# Side-chain replacements in a nanobody against a Trm112 family protein

The target is a Trm112 family protein from Actinomycetes, or possibly one domain of it: MVVGLDPQLMEILACPCPQHGKLSSGTAANPEADALTCATCGRSFPVVDGIPVLLLTEALPGTGPEPDQVDGGPGRRREPGSG

The starting binder is a 126-residue nanobody: EVQLLESGGGLVQAGDSLRLSCAASGRIDSNYLMGWFRQAPGKEREFVAAILWGGGSTYYADSVKGRFTISRDNAKNTVYLQMNSLKPEDTAIYYCAALRLERYPSGRYSIPGAYWGQGTQVTVSS

Predicted starting complex, target first:
């Protein structure tokens, strides 16, 4: 069962990733999963006893950014918008 | 470490009111979301109501809006749940929870940890 948090409560939560992205219920593969997924980094976090476990170390295996998909840093050869 | 002790549960009839209390021991500061969850037999634990300790904002599950009110007393380190117009479907073990928040510059939070009470039984007979 997906966590039934108040939508307004969901708005005050953020992913622990560097972008602090918004969270939505479920995973990309399963909207009914007991998890929350970051709209920015793609990490999914389990829900335990109705409470999301929002720690990077607890992200579900196989979720989150692929190695070259996490941009940033002053030494990059790409700017925003370059693919 | 935070320890939580719920009280105020009992057996009541449909339409009655009941007030639950949750006394916290240990450090509670403005970075906590205090809340009530409930678990009926054979069901998963579900959110009921929550209050931000630091700002006093309140949140409610749709099923209890208009009937339940969460409040706090900072001096007593205590959270209350006033339950009015109780229905048989409100029957459950009610748990107090203290959700530790980590605040980001955006003003939003992650939840690195939570503490739970042992629960108090509320039974509503028809």
């Amino acid at each position: 069962m997906v966590v039934g948090l108040d939508p307004q409560l969901m708005e005050i939560l953020a992913c622990p990733c560097p972008q602090h992205g918004k969270l939505s219920s479920g995973t990309a593969a399963n909207p009914e999963a007991d998890a929350l997924t970051c709209a920015t980094c793609g990490r999914s976090f389990p829900v335990v006893d109705g409470i999301p476990v929002l720690l990077l170390t607890e992200a579900l295996p196989g979720t989150g950014p692929e190695p070259d998909q996490v941009d940033g840093g002053p030494g990059r050869r790409r700017e925003p918008g370059s693919g | 470490e935070v320890q939580l002790l719920e009280s105020g549960g009992g057996l009541v009839q449909a339409g009655d009111s009941l007030r639950l209390s949750c006394a916290a021991s240990g450090r509670i500061d403005s970075n906590y979301l205090m809340g009530w969850f409930r678990q009926a037999p054979g069901k998963e634990r579900e959110f009921v109501a929550a209050i931000l300790w630091g700002g006093g904002s309140t949140y409610y599950a749709d099923s209890v809006k208009g009937r339940f009110t969460i409040s706090r007393d900072n001096a007593k380190n205590t959270v209350y749940l006033q339950m009015n117009s109780l229905k048989p479907e409100d029957t459950a073990i009610y748990y107090c929870a203290a959700l530790r928040l980590e605040r980001y510059p955006s003003g939003r939070y992650s939840i690195p940890g939570a503490y739970w009470g042992q629960g108090t039984q509320v039974t509503v007979s028809s």

The target's site combines helical residues Gln8, Leu9, Glu11 and Ile12 with loop residues Gly4 to Asp6, Leu13 to Pro16, His20, Asp49 and Ile51 to Leu55. The nanobody meets it with its three binding loops, CDR1 to CDR3, and part of its framework. Numbering runs sequentially along each chain and follows no antibody scheme.

All structures and outcomes here are computed predictions, not experimental measurements. Each round alters the best design so far, called the reference, and is compared with it.

## Round 1: P112T

Q: The binder's Pro112, in CDR3, only grazes the target's Leu55. Is the predicted effect of P112T on affinity positive, negative, or null?

A: Positive. Thr112 packs against Leu55, and the binder's Ile111 gains contact with the target's Ile51. Threonine's methyl group and freer backbone may let this stretch settle closer. The replacement joins the reference.

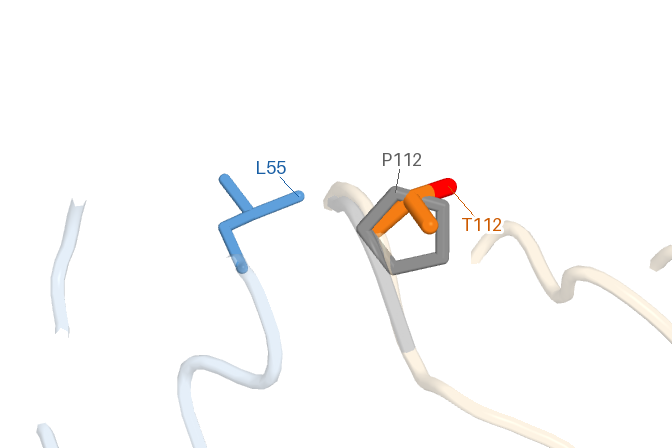
P112T beside the target's Leu55, with the old side chain in gray, the new one in orange and target residues in blue. The close-ups each come from a single predicted structure, whose polar contacts are dashed; some don't hold up in repeat predictions, and the text doesn't count them.

## Round 2: P105A

Q: Pro105, also in CDR3, brushes the target's His20. Good or bad for predicted binding: P105A?

A: Neither good nor bad. Ala105 makes no steady contact with the target, which suggests that the proline ring contributes little. The reference keeps Pro105.

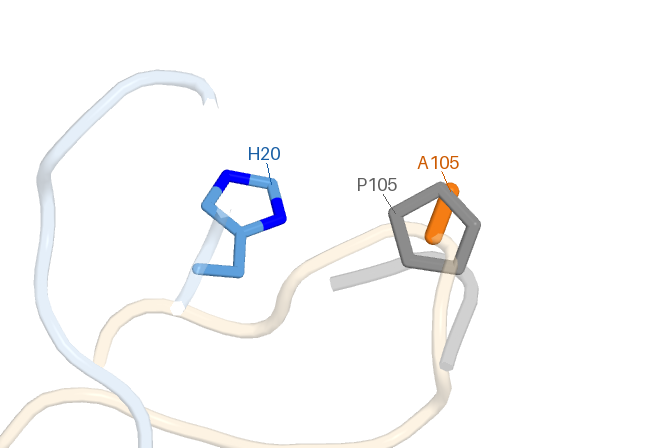
P105A near the target's His20.

## Round 3: Y59L+R108E+I111R

Q: Tyr59 in CDR2 rests on the target's Asp6, Gln8, Leu9 and Ile12. In CDR3, Arg108 touches the target's Ile12 and Ala14 and hydrogen-bonds to the backbone of Leu13 and His20. Ile111 lies against the target's Leu13, Ile51 and Pro52, its backbone bonded to that of Leu54. Is Y59L+R108E+I111R likely to make the binder stickier toward the target?

A: No, it is predicted to be far less sticky, and no reliable binding arrangement emerges. Burying arginine's charge among nonpolar residues is a plausible cause, but the three replacements cannot be separated. The reference stands.

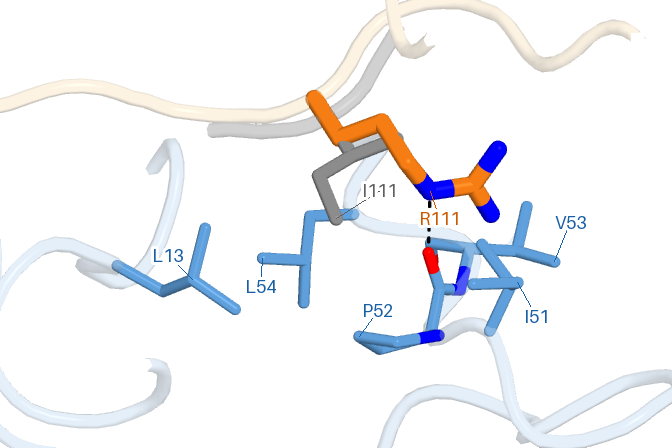
I111R with the target's Leu13 and Ile51 to Leu54.

## Round 4: A114M

Q: Ala114 in CDR3 lightly touches the target's Ile51. Is the predicted effect of A114M on affinity positive, negative, or null?

A: Negative. Met114 packs against Ile51, but in the binder's framework Tyr60 loses its backbone hydrogen bond to the target's Asp6, and Asp62 comes near that same negative charge. The longer side chain may nudge the whole binder. Ala114 stays.

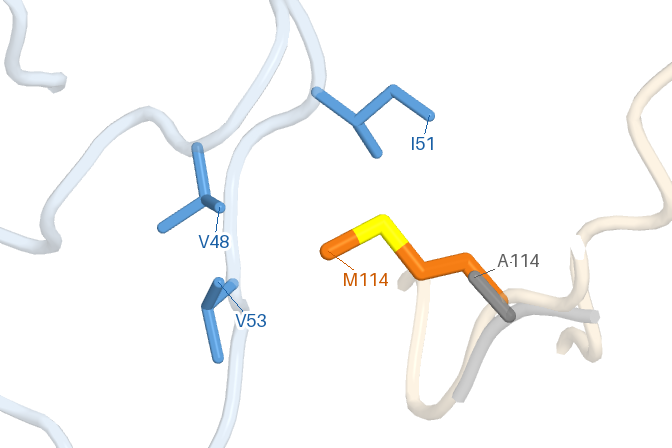
A114M with the target's Val48, Ile51 and Val53.

## Round 5: Y59D

Q: The ring of CDR2's Tyr59 covers the target's Asp6, Gln8, Leu9 and Ile12. Good or bad for predicted binding: Y59D alone?

A: Bad, by a wide margin. Asp59 touches only Asp6, pairing like charges, and the binder's Tyr60 loses its hydrogen bond. Repulsion and lost coverage of the helix probably both contribute. The replacement is dropped.

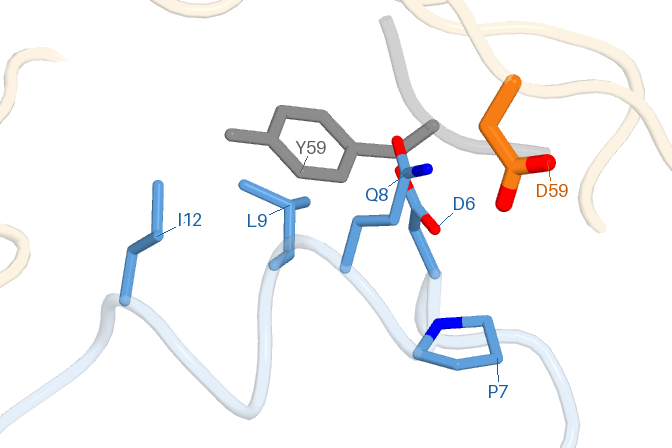
Y59D with the target's Asp6 to Leu9 and Ile12.

## Round 6: I111Y

Q: CDR3's Ile111 sits among the target's Leu13, Ile51 and Pro52 and shares a backbone hydrogen bond with Leu54. Is I111Y likely to make the binder stickier?

A: No, likely much less sticky. The model cannot place this binder with confidence. The nonpolar recess seems suited to a compact aliphatic group, with too little room for a ring and hydroxyl. Ile111 remains.

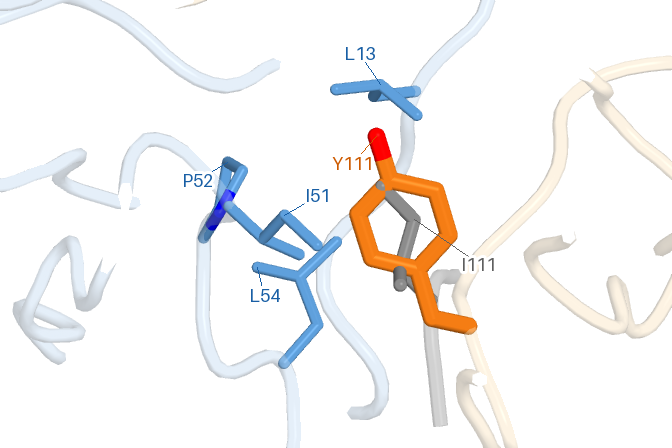
I111Y with the target's Leu13, Ile51, Pro52 and Leu54.

## Round 7: Y59Q

Q: Tyr59 spans the target's Asp6, Gln8, Leu9 and Ile12, and glutamine is polar but uncharged. Is the predicted effect of Y59Q on affinity positive, negative, or null?

A: Strongly negative. Gln59 merely grazes Gln8, and two hydrogen bonds disappear: the binder's Tyr60 to Asp6, and its Arg108 to Leu13. Since a neutral residue also fares poorly, losing the ring's packing appears costly even without repulsion. The reference is unchanged.

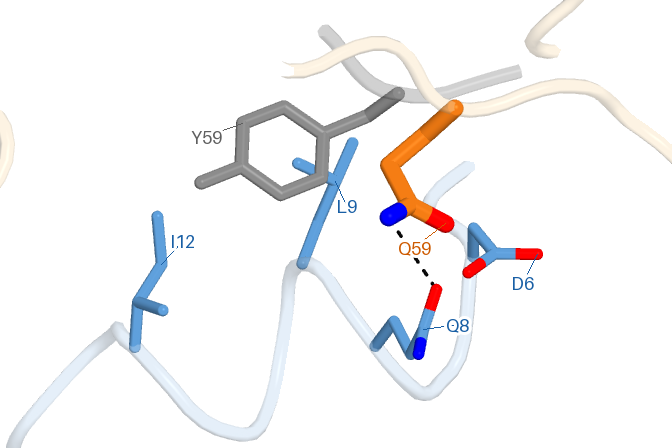
Y59Q with the target's Asp6, Gln8, Leu9 and Ile12.

## Round 8: Y59K+Y104W+R108N

Q: Tyr59 lies on the target's helix, and CDR3's Tyr104 touches the target's Ala14 and His20. Arg108 contacts Ile12 and Ala14 and bonds to the backbone of Leu13 and His20. Good or bad for predicted binding: Y59K+Y104W+R108N?

A: Neither. Lys59 packs against Gln8 and forms a salt bridge with the target's Glu11. Trp104 rests on Pro16 and His20, while Asn108 keeps arginine's contacts apart from the His20 bond. The binder's Ser110 gains a hydrogen bond to Ala14's backbone, and Tyr60 loses its bond to Asp6. The salt bridge may offset the missing ring, though the other replacements could also compensate. None is carried forward.

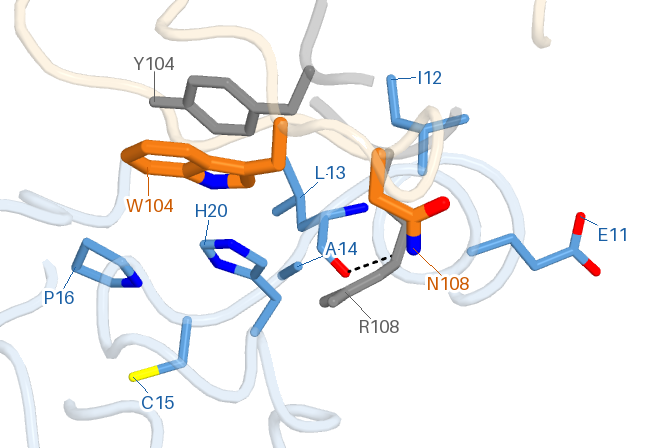
R108N and Y104W with the target's Glu11 to Pro16 and His20.

## Round 9: S110F

Q: The small Ser110 in CDR3 sits against the target's Leu54. Is S110F likely to make the binder stickier?

A: No, likely far less sticky, with no dependable complex modelled. The binder's flanking Tyr109 and Ile111 both bond backbone to backbone with the target, so a bulky ring between them probably prevents that close approach. The replacement is discarded.

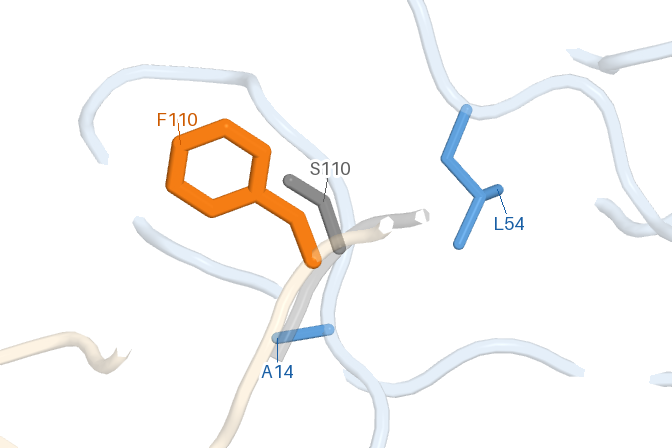
S110F with the target's Ala14 and Leu54.

## Round 10: L99F

Q: Leu99, early in CDR3, contacts the target's Ile51. Is the predicted effect of L99F on affinity positive, negative, or null?

A: Negative, and heavily so. Phe99 still touches Ile51, but the binder's Arg108 loses its bond to Leu13, and framework Trp116 leaves the target's Asp49. The ring may displace its neighbors while reaching nothing new. Leu99 stays.

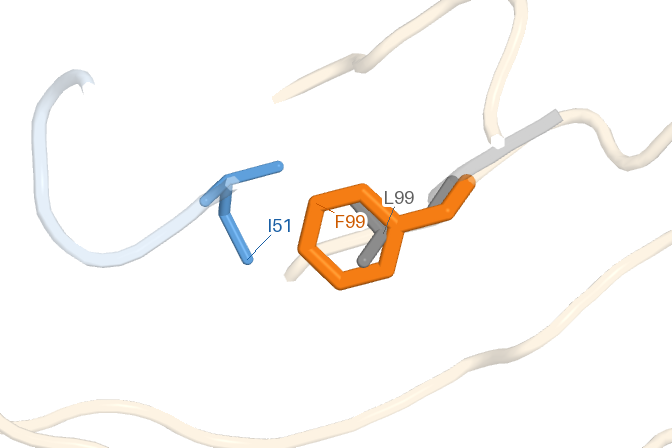
L99F beside the target's Ile51.

## Round 11: Y104V+R108D+I111F

Q: In CDR3, Tyr104 touches the target's Ala14 and His20, Arg108 engages Ile12 to Ala14 and His20, and Ile111 meets Leu13, Ile51, Pro52 and Leu54. Good or bad for predicted binding: Y104V+R108D+I111F?

A: Very bad, and no credible pose is found. Phe111 may crowd the recess, as tyrosine seems to, and Asp108 may sit poorly near backbone carbonyls and the target's Glu11. Neither effect is isolated. The reference holds.

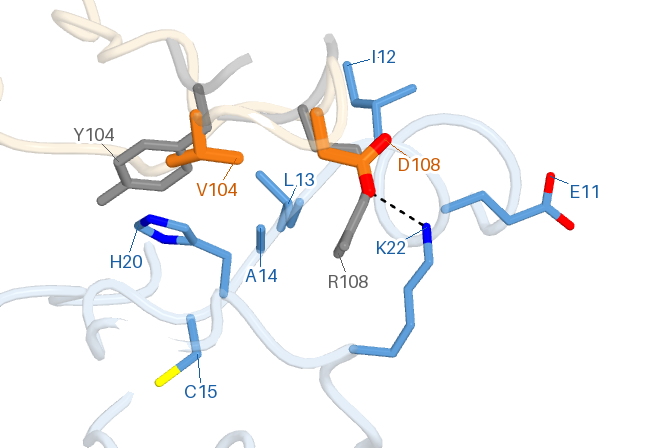
R108D and Y104V with the target's Glu11 to Cys15, His20 and Lys22.

## Round 12: L99Y

Q: CDR3's Leu99 makes a nonpolar contact with the target's Ile51. Is L99Y likely to make the binder stickier?

A: No, likely less sticky. Tyr99 keeps the Ile51 contact, but the binder's Ser110 comes away from Leu54. Again a ring here seems to disturb packing elsewhere, although the contacts do not explain why tyrosine costs less than phenylalanine. The reference keeps leucine.

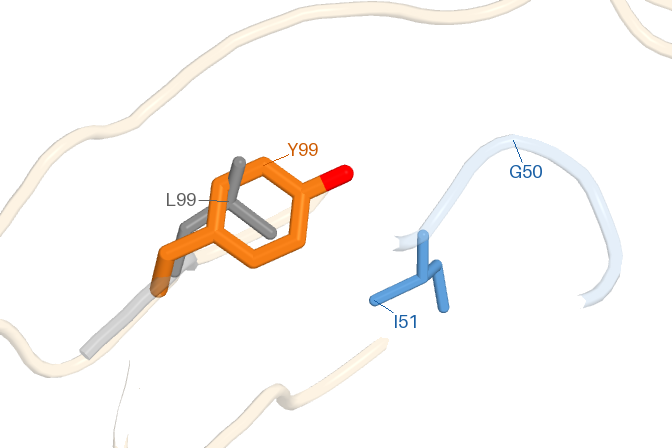
L99Y with the target's Gly50 and Ile51, the old binder laid onto the new pose.

## Round 13: S110A

Q: CDR3's Ser110 lies against the target's Leu54, and alanine lacks only its hydroxyl. Is the predicted effect of S110A on affinity positive, negative, or null?

A: Positive. Ala110 keeps the Leu54 contact, and a methyl group probably suits this tight, nonpolar spot better than a hydroxyl does. The gain comes despite the loss of the binder's Tyr60 bond to Asp6 and Ile111 contact with Ile51, so neither appears essential. The reference now carries P112T+S110A.

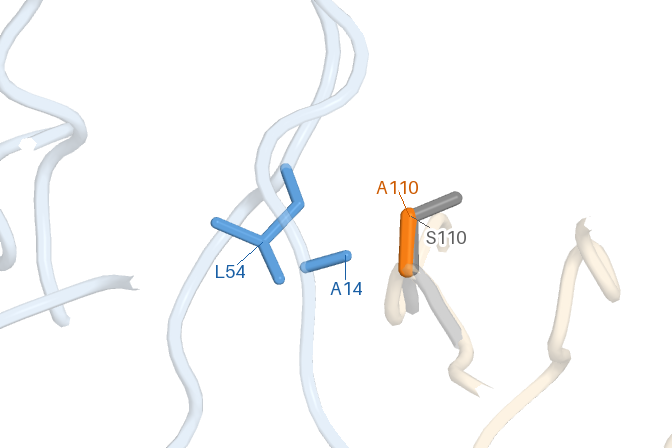
S110A with the target's Ala14 and Leu54.

## Round 14: R100L+Y104T+A114N

Q: Within CDR3, Arg100 has no lasting target contact, Tyr104 rests on the target's Ala14 and His20, and Ala114 skims Ile51. Good or bad for predicted binding: R100L+Y104T+A114N?

A: Bad, by a large margin, and the binder's placement becomes uncertain. Threonine may be too short to replace the ring, or the other replacements may reshape the loop, but no single cause can be assigned. All three are dropped.

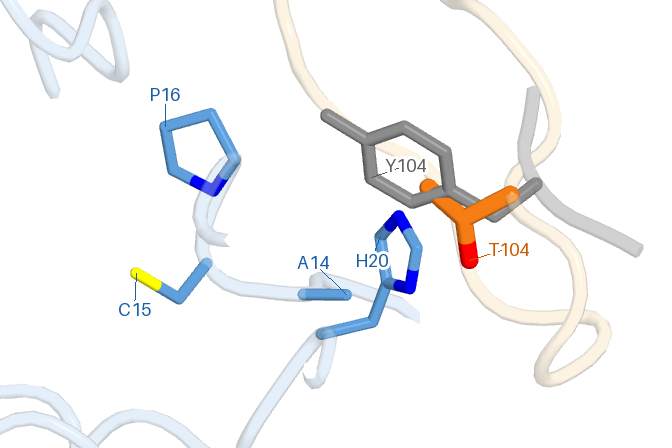
Y104T with the target's Ala14 to Pro16 and His20.

## Round 15: R108Q

Q: CDR3's Arg108 lies along the target's Ile12, Leu13 and Ala14 and hydrogen-bonds to the backbone of Leu13 and His20. Is R108Q likely to make the binder stickier?

A: No, likely about unchanged. Gln108 still packs against Ile12 and Ala14 and bonds to the backbone of Glu11 and Leu13. A neutral amide apparently serves as well as a positive charge. The reference retains Arg108.

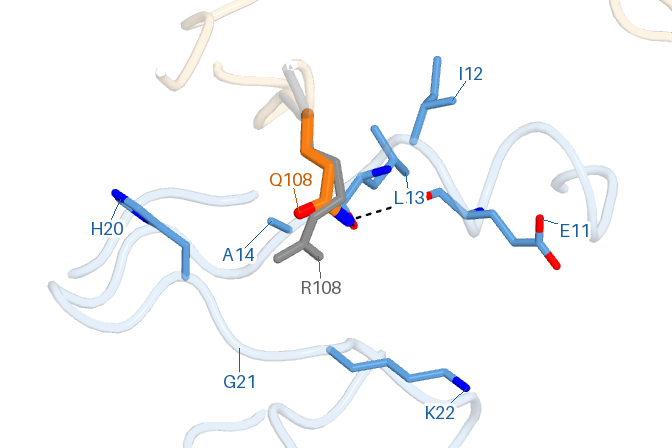
R108Q with the target's Glu11 to Ala14 and His20 to Lys22.

## Round 16: L33K+Y59F+L99I

Q: Leu33 in CDR1 touches the target's Leu9, Tyr59 in CDR2 covers Gln8, Leu9 and Ile12, and Leu99 in CDR3 meets Ile51. Is the predicted effect of L33K+Y59F+L99I on affinity positive, negative, or null?

A: Sharply negative, with no trustworthy model of the complex. Lys33 is the most drastic change, putting a charge where leucine meets leucine, but the two milder replacements cannot be cleared. The reference stands.

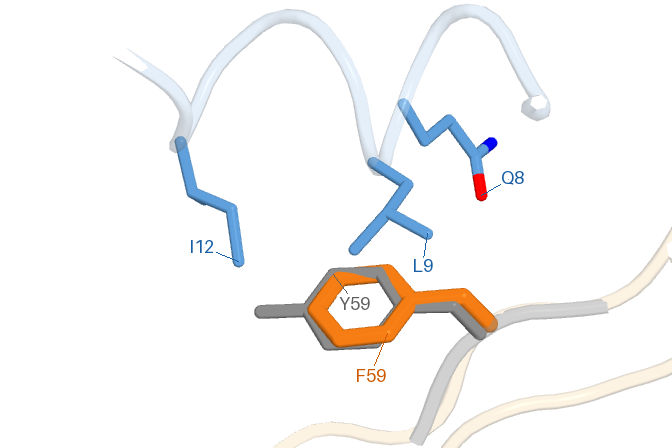
Y59F with the target's Gln8, Leu9 and Ile12, the variant laid onto the earlier design's pose.

## Round 17: Y104L+P105S+R108Y

Q: In CDR3, Tyr104 touches the target's Ala14 and His20, and Pro105 brushes His20. Arg108 packs along Ile12 to Ala14 and bonds to the backbone of Leu13 and His20. Good or bad for predicted binding: Y104L+P105S+R108Y?

A: Good. Leu104 reaches Pro16 as well as Ala14 and His20, while Ser105 still only brushes His20. Tyr108 covers Ile12 to Ala14 without arginine's hydrogen bonds, and the binder's unchanged Ser106 now packs against and hydrogen-bonds to His20. The loop may fit this surface more closely, but the credit belongs to the set. All three join the reference.

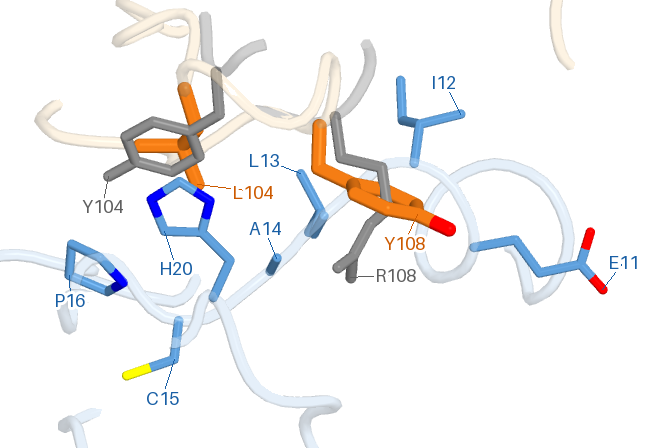
R108Y and Y104L with the target's Glu11 to Pro16 and His20.

## The resulting design

The best design carries Y104L+P105S+R108Y+S110A+P112T, all in CDR3. It is predicted to bind far better than the starting nanobody, and its interface is modelled with confidence.

Its sequence is: EVQLLESGGGLVQAGDSLRLSCAASGRIDSNYLMGWFRQAPGKEREFVAAILWGGGSTYYADSVKGRFTISRDNAKNTVYLQMNSLKPEDTAIYYCAALRLERLSSGYYAITGAYWGQGTQVTVSS

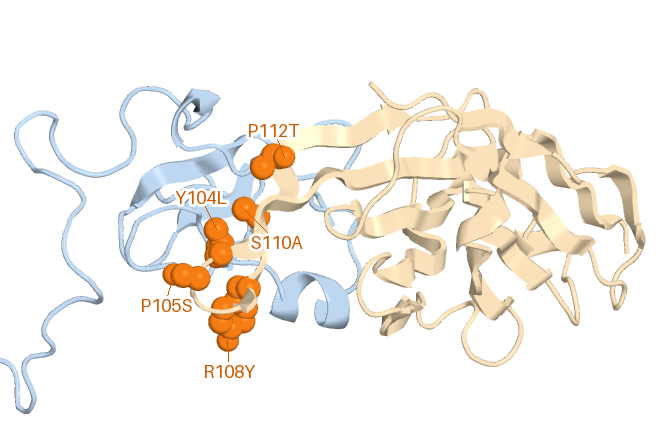
The whole final complex, with the target in pale blue, the binder in pale orange and side chains that differ from the start as orange spheres.

## What this target wants from a binder

The predictions favor a close-fitting, largely nonpolar CDR3, anchored by backbone hydrogen bonds from Tyr109 to the target's Ile12 and Ala14, and from Ile111 to its Leu54. In this stretch they favor tiny alanine at 110, isoleucine at 111 and threonine at 112, against the target's Leu55. Leucine at binder position 99 suits the target's Ile51 better than either ring tried.

On the target's helix, they favor keeping Tyr59 over Gln8, Leu9 and Ile12. Lysine is tolerated there in one combination, where it pairs with Glu11. The binder's Leu33, Phe37, Phe47 and Trp116 complete the nonpolar cover of the target's Leu5, Leu9 and Ile51, though none is tested alone.

The surface around the target's Ala14, Pro16 and His20 allows more variety. Binder position 108 needs no positive charge and position 105 needs no proline. Leu104, Ser105 and Tyr108 together fare best, with Ser106 bonding to His20.

The predictions argue against aromatic bulk at binder positions 99, 110 and 111, methionine at 114, and aspartate or glutamine at 59. Acids at 108 and positive charges at 33 or 111 also look risky, but they appear only alongside other replacements.